# Designing a minibinder against a Chitinophagaceae four helix bundle protein

The target is a four helix bundle protein from Chitinophagaceae, or possibly one domain of it.

Target sequence: MENKYVDLEQRTERFSLAIRDFCVKIKKDTINLEYIKQVVRSAGSVGANYIEANDGLGNKDKKMKIRISKKEAKESAYWLRHVLVYEKVDLEKIKLELISEAQQLVLIFAAILRKLDD

Starting binder sequence: GWSQAQVDRITEEMLAVLIKHGLAKDVARSRRVLKEAVRKVNEGKKKGVSDPALIWVLVTHLVKNGFEPYEEAFEEAAAAMDQ

Folding the sequences together gives this model.
Amino acid sequence: MENKYVDLEQRTERFSLAIRDFCVKIKKDTINLEYIKQVVRSAGSVGANYIEANDGLGNKDKKMKIRISKKEAKESAYWLRHVLVYEKVDLEKIKLELISEAQQLVLIFAAILRKLDD
Amino acid sequence: GWSQAQVDRITEEMLAVLIKHGLAKDVARSRRVLKEAVRKVNEGKKKGVSDPALIWVLVTHLVKNGFEPYEEAFEEAAAAMDQ
């Protein structure tokens, strides 16, 4: 396949895998387990819905799936802010980077939806 | 791809959006960053890069350069690409 650009499906998958890898490193106490469950589900849903949006749907159904991807990206940022990293600097840096990536995905999906409203 | 006149108009339209939303703290710097972003988008456009990927180029460039990720501002700025 051409290496001219990285497509958005690949970016959403990379995000979900990065969330998984981050969560592997997090202390598994009773509180964190709840936040981890939520963010792993929401992060995976971002890409799953976007892949579905690109699977030959009509315009209305495509927009619906992209709206879900945007919602799940917002939710991922929300749950990430709740995860406790117990002041471990390297984990805090990773957490902030993942929050930024989730926020960027929200912006990208919002702009795509705007263009599909034509 | 866009002509130089179109690149200039798009850049100024995006700048006006960022100013309107309070995101352009340093107007001269903001213009320089946006000009580079629009140039990068235009390069992708000339190569036939898809619209989602062009939006990705714009968003990532602005966030990397410190613009607050305010959804309404970015949505409105990206609309300038419809020239």

All structures and binding effects described here come from computational prediction, and none has been measured.

## D51→N

In the starting binder, D51 of helix 3 forms a salt bridge with the target's K115. What happens when its charge is removed?

Predicted affinity is essentially unchanged. N51 only grazes K115, which suggests that the salt bridge contributes little. The parent, meaning the best design so far, remains the starting binder.

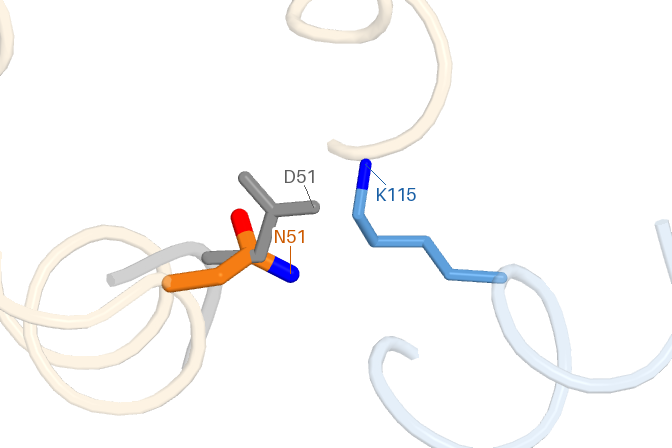
D51→N beside target K115, with the old side chain in gray, the new one in orange and target residues in blue. Each close-up shows one of several predicted models, with close polar atoms joined by dashes; the text counts only contacts that most of the models share.

## A53→N

Binder A53, also in helix 3, has no lasting contact with the target. Does a larger, polar side chain make a difference?

Computed binding goes up, and this mutant becomes the parent. N53 rests against the target's D7 and hydrogen bonds to the backbone of its L8. The amide probably supplies an anchor that a methyl group cannot.

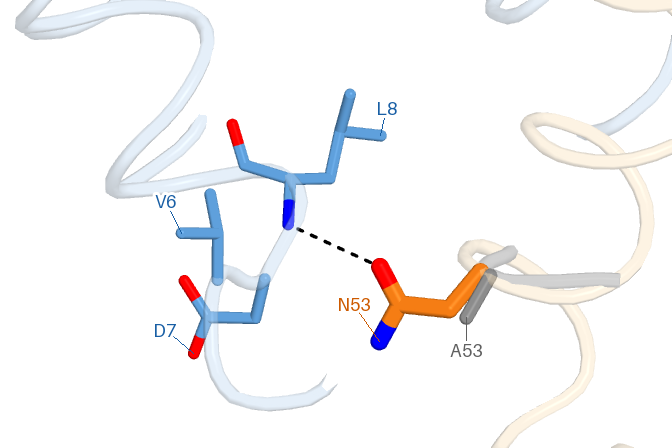
A53→N with target residues V6, D7 and L8.

## E71→G

E71 in binder helix 4 forms salt bridges with the target's K70 and K74 and touches its A110. How does glycine compare?

The replacement is computed to be unfavorable and is dropped. G71 makes no stable contact, and the binder shifts. Binder E75 now pairs with target K70, but binder N53 loses its hold on target D7 and L8. Lost charge pairing is a likely cause, and glycine may also loosen the helix.

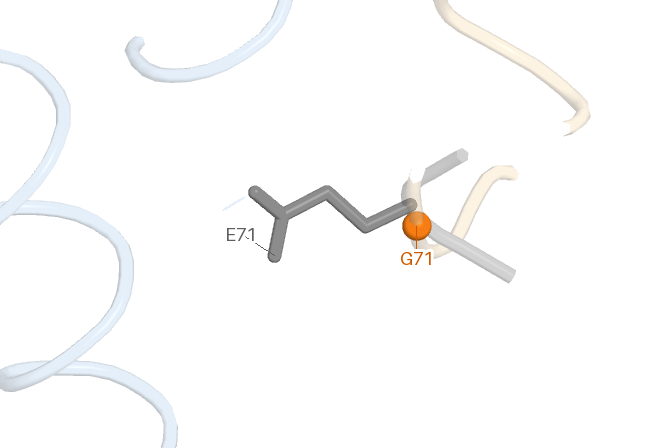
E71→G, with the old binder superimposed on the new pose.

## P52→D

P52, early in binder helix 3, lies against the target's I112. What does an acid do beside this hydrophobic residue?

Predicted affinity rises, so D52 joins N53 in the parent. Aspartate keeps the I112 contact and adds a hydrogen bond to the target's Y50. The site apparently suits a short side chain that can accept a bond from the tyrosine hydroxyl.

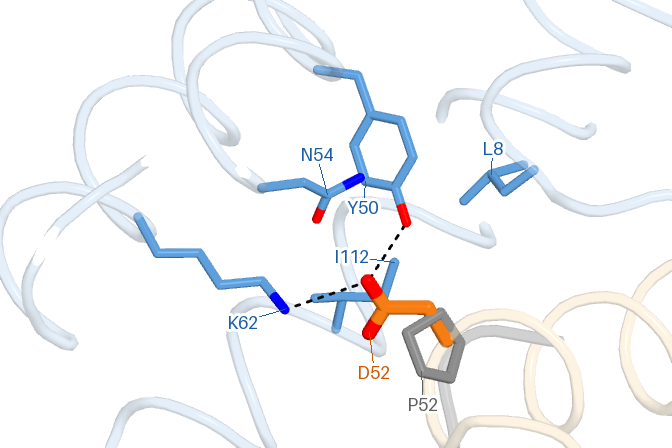
P52→D among target residues L8, Y50, N54, K62 and I112.

## D52→E/E71→Y

Binder D52 engages the target's Y50 and I112, while binder E71 meets its K70, K74 and A110. What follows from lengthening one acid and making the other aromatic?

Computed binding goes down sharply, and the parent stands. The mutant cannot be placed reliably on the target, so its contacts offer no explanation. Either replacement could disrupt a polar pairing, but their effects cannot be separated.

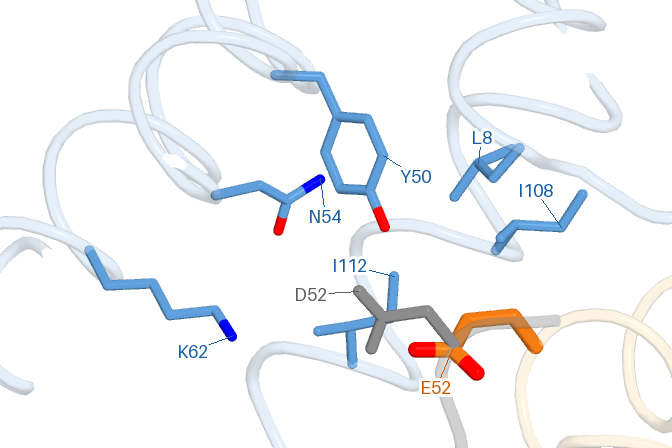
D52→E with nearby target residues, including Y50, K62 and I112.

## E75→H

E75 in binder helix 4 touches the target's A110. How does histidine fare there?

It is predicted to be strongly deleterious and is not kept. H75 retains A110 and reaches the target's R114, while binder T60 loses a hydrogen bond to target Q104. Removing an acid near basic target residues may matter, but the contacts do not readily explain so large a drop.

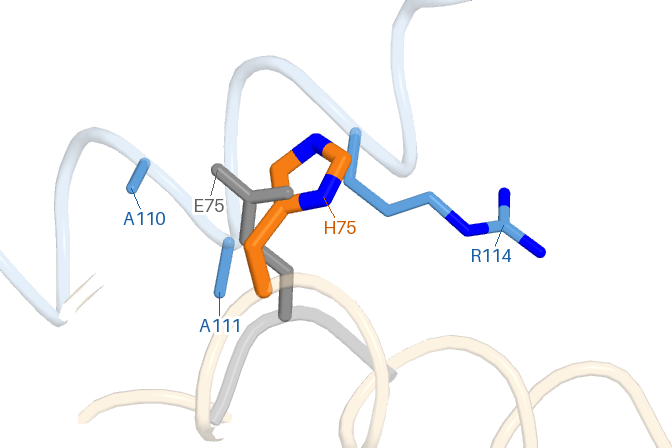
E75→H facing target residues A110, A111 and R114.

## N53→S/E75→D

Binder N53 holds the target's D7 and L8 backbone, and binder E75 sits against target A110. What if both side chains are shortened?

Predicted affinity falls steeply, leaving the parent in place. S53 merely brushes target V6, D7 and L8, while D75 trades A110 for a salt bridge with target R114. Binder D51 and D82 also gain salt bridges, but I55 and W56 lose some packing. The lost backbone bond and packing may outweigh the added charge pairs, though neither replacement is tested alone.

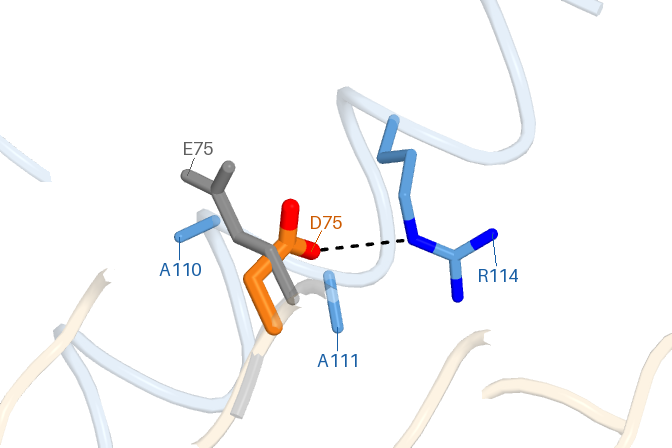
E75→D with target residues A110, A111 and R114.

## V57→I

V57 in binder helix 3 makes no consistent target contact. Does one more carbon matter?

The change is predicted to be neutral, and valine stays. I57 likewise finds no steady partner. Binder V59 loses contact with target Q104, apparently at little cost.

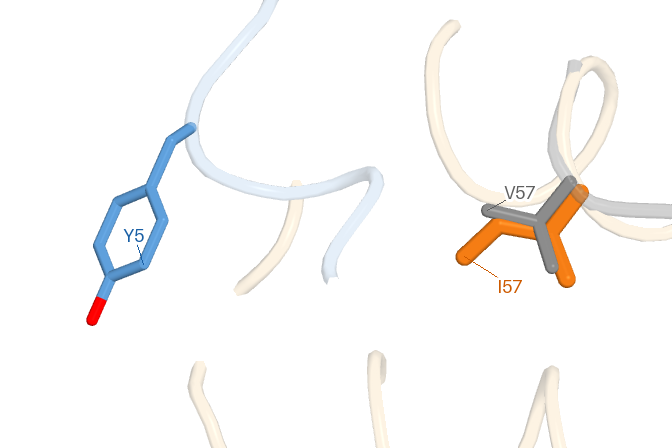
V57→I near target Y5.

## I55→M

I55 in binder helix 3 nestles among the target's I108, A111, I112 and K115. How does a longer, unbranched hydrophobic residue compare?

Computed binding goes down, so isoleucine is retained. M55 keeps A111 and I112 but loses I108 and K115, and a new salt bridge between binder D82 and target R114 does not compensate. The compact, branched isoleucine probably fits this patch better than flexible methionine.

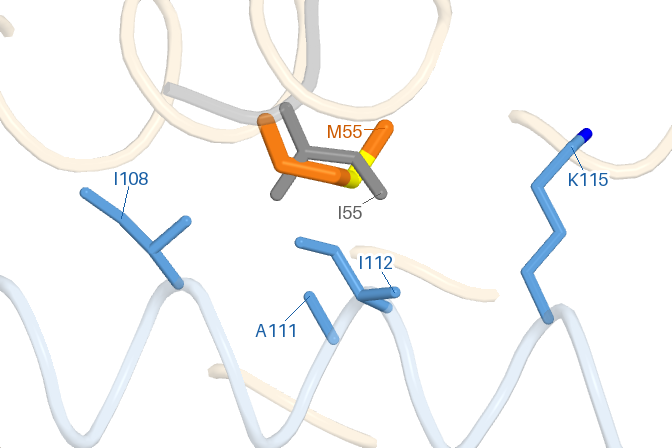
I55→M against target residues I108, A111, I112 and K115.

## N53→A

Binder N53 contacts the target's D7 and bonds to its L8 backbone. With D52 now present, what does restoring alanine do?

The reversal is computed to be unfavorable, and N53 remains. A53 loses those contacts, supporting the inference that the amide is useful with either proline or aspartate before it.

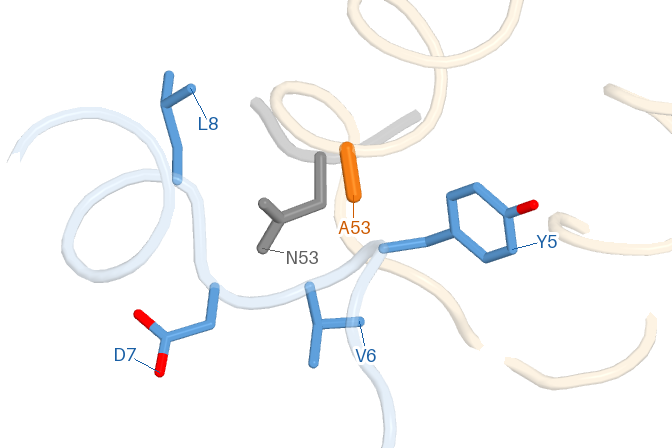
N53→A alongside target residues Y5, V6, D7 and L8.

## D52→W/Y70→R

Binder D52 bonds to the target's Y50 and touches its I112, whereas Y70, in a binder loop, only skims target L107. What comes of introducing tryptophan and arginine?

Predicted affinity falls a long way, and neither is kept. W52 spreads over target Y50, K62, I66, I112 and L116 without the hydrogen bond, and R70 remains marginal. Binder N53 also loses target D7 and L8. The bulky ring may displace these polar anchors, although R70 could share the blame.

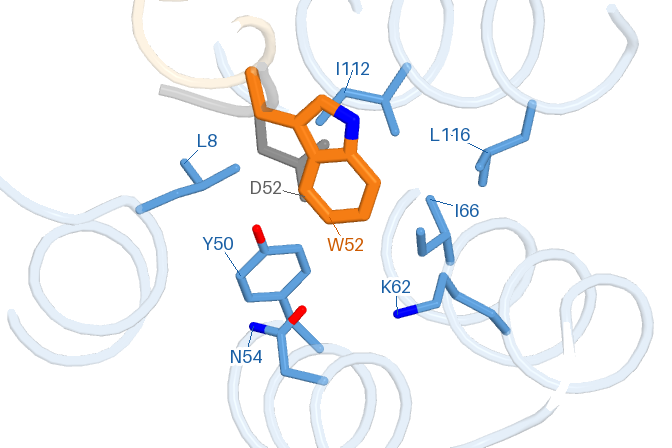
D52→W with target residues including Y50, K62, I66, I112 and L116.

## K47→S/E71→W

K47 in binder helix 2 hardly reaches the target's N3, while binder E71 pairs with target K70 and K74. What is the effect of replacing both charged residues?

The mutant is computed to be highly unfavorable and is discarded. No trustworthy binding arrangement emerges. Losing the E71 salt bridges is a plausible cause, consistent with the glycine mutant, but S47 may contribute.

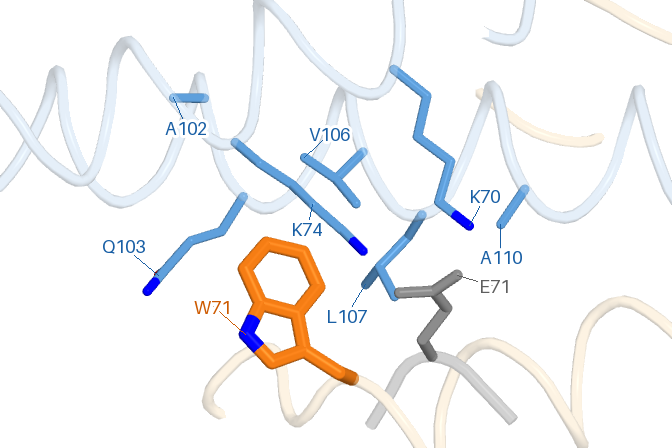
E71→W with target residues including K70, K74, L107 and A110.

## K40→E/A79→Q

K40 in binder helix 2 has no regular target partner, and A79 in helix 4 just grazes the target's R114. How do a charge reversal and an added amide play out?

Together they are predicted to be deleterious, so the parent is unchanged. E40 lightly touches target Y5, Q79 lies against R114 and hydrogen bonds to it, and binder E75 gains a salt bridge to the same arginine. These added contacts do not explain the decline.

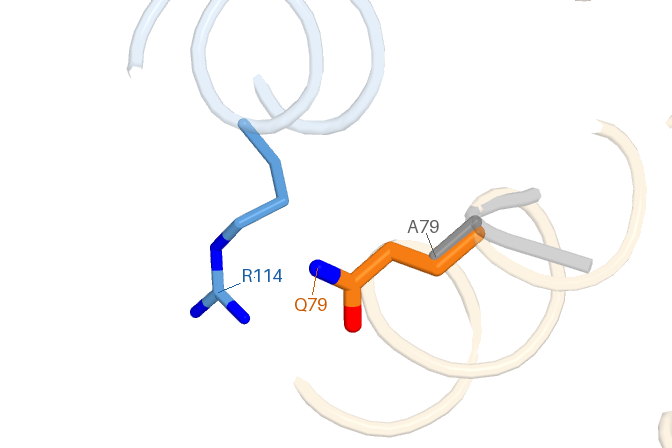
A79→Q beside target R114.

## P69→H

P69, in the loop between binder helices 3 and 4, rests on the target's L107. What does histidine do in its place?

Computed binding goes down markedly, and proline stays. H69 leaves L107 and barely reaches target Q103, while binder V59 and T60 both lose target Q104. Proline's rigid ring may help position the loop and the neighboring helix.

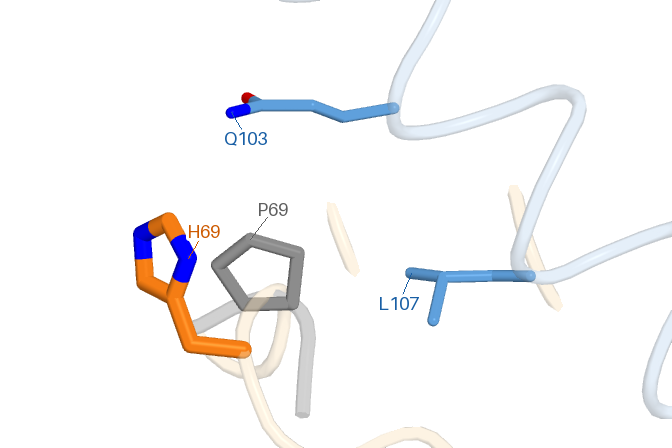
P69→H with target residues Q103 and L107.

## P69→T

The parent still has P69 against the target's L107. How does the smaller, branched threonine perform?

Predicted affinity again falls sharply, and the mutant is set aside. T69 preserves the L107 contact, yet binder V59 and T60 still lose target Q104. Touching L107 therefore seems insufficient, and proline's backbone geometry is the likelier requirement.

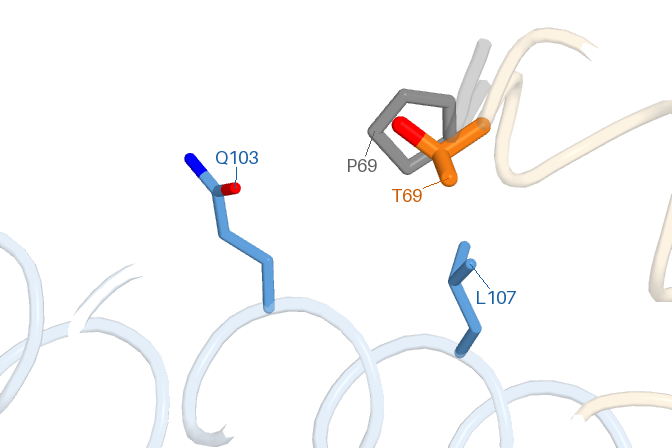
P69→T with target residues Q103 and L107.

## E43→D

E43 in binder helix 2 has no persistent contact with the target. Does shortening it change anything?

Computed binding stays about level, and the parent keeps glutamate. D43 is similarly unengaged, as might be expected for a conservative replacement outside the main contact surface.

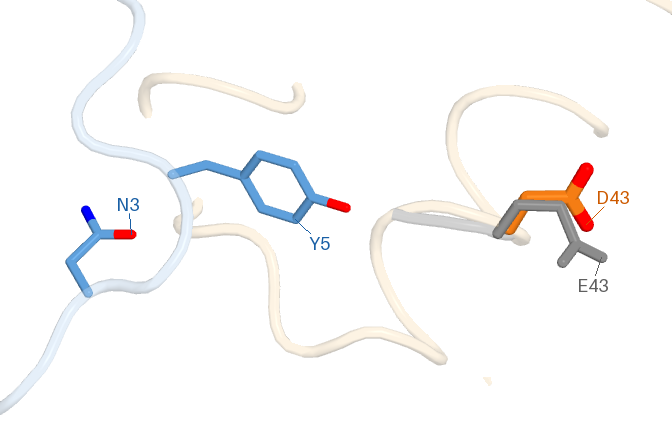
E43→D near target residues N3 and Y5.

## W56→S/A79→L

W56 in binder helix 3 covers the target's V6, D7, L8, R11 and I108, while binder A79 scarcely meets target R114. What happens when the first shrinks and the second grows?

Predicted affinity rises greatly, and this mutant becomes the parent. S56 hydrogen bonds to R11 and still touches I108. L79 lies along target R114 and K115, and binder E75 also reaches R114. Binder D51 loses its packing with K115, and T60 its bond to target Q104, so that bond appears dispensable here. Serine may suit the polar surroundings of R11, while leucine may cover the hydrocarbon stems of the basic side chains. Neither replacement can be credited alone.

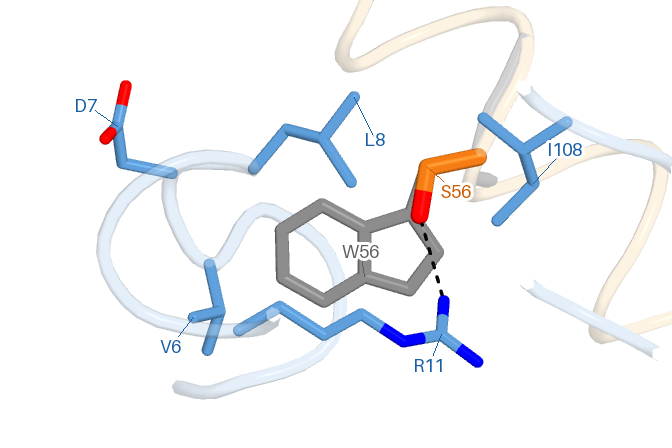
W56→S with target residues V6, D7, L8, R11 and I108.

## P52→D/A53→N/W56→S/A79→L

The best design overall carries these four replacements. Its predicted binding is far better than that of the starting binder, and its interface is modelled with confidence.

Final binder sequence: GWSQAQVDRITEEMLAVLIKHGLAKDVARSRRVLKEAVRKVNEGKKKGVSDDNLISVLVTHLVKNGFEPYEEAFEEAALAMDQ

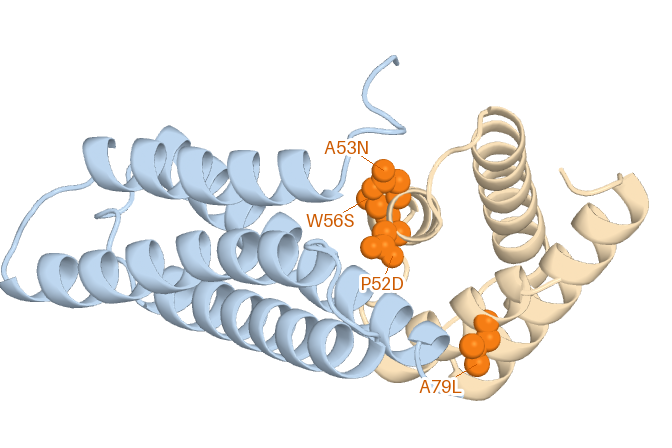
The whole final complex, with the target in pale blue, the binder in pale orange and side chains that differ from the start as orange spheres.

The predictions favor a hydrophobic center bordered by well-placed polar groups. Binder I55, V59, P69 and F74 cover the target helix bearing L107, I108, A111 and I112. Branched isoleucine is preferred to methionine at 55, and proline to histidine or threonine at 69. At the edge of the final model, binder V49, V57 and the backbones of K40 and G44 engage target Y5, and binder E43 pairs with target K4, although no mutant isolates the value of these contacts.

Along binder helix 3, the predictions favor a short acid at 52 for target Y50 and an amide at 53 for the target's L8 backbone. In helix 4, they favor glutamate at 71 for target K70 and K74, and keeping glutamate at 75. A small hydroxyl side chain at 56, joining binder T60 at target R11, is favored in combination with leucine at 79 against target R114 and K115.

They argue against removing the acid at 71, the amide at 53 or the proline at 69, and offer no support for enlarging residue 52, though that is tried only alongside other replacements. Extra contacts are not worth pursuing for their own sake: several mutants gain salt bridges to target R114 and still lose predicted affinity.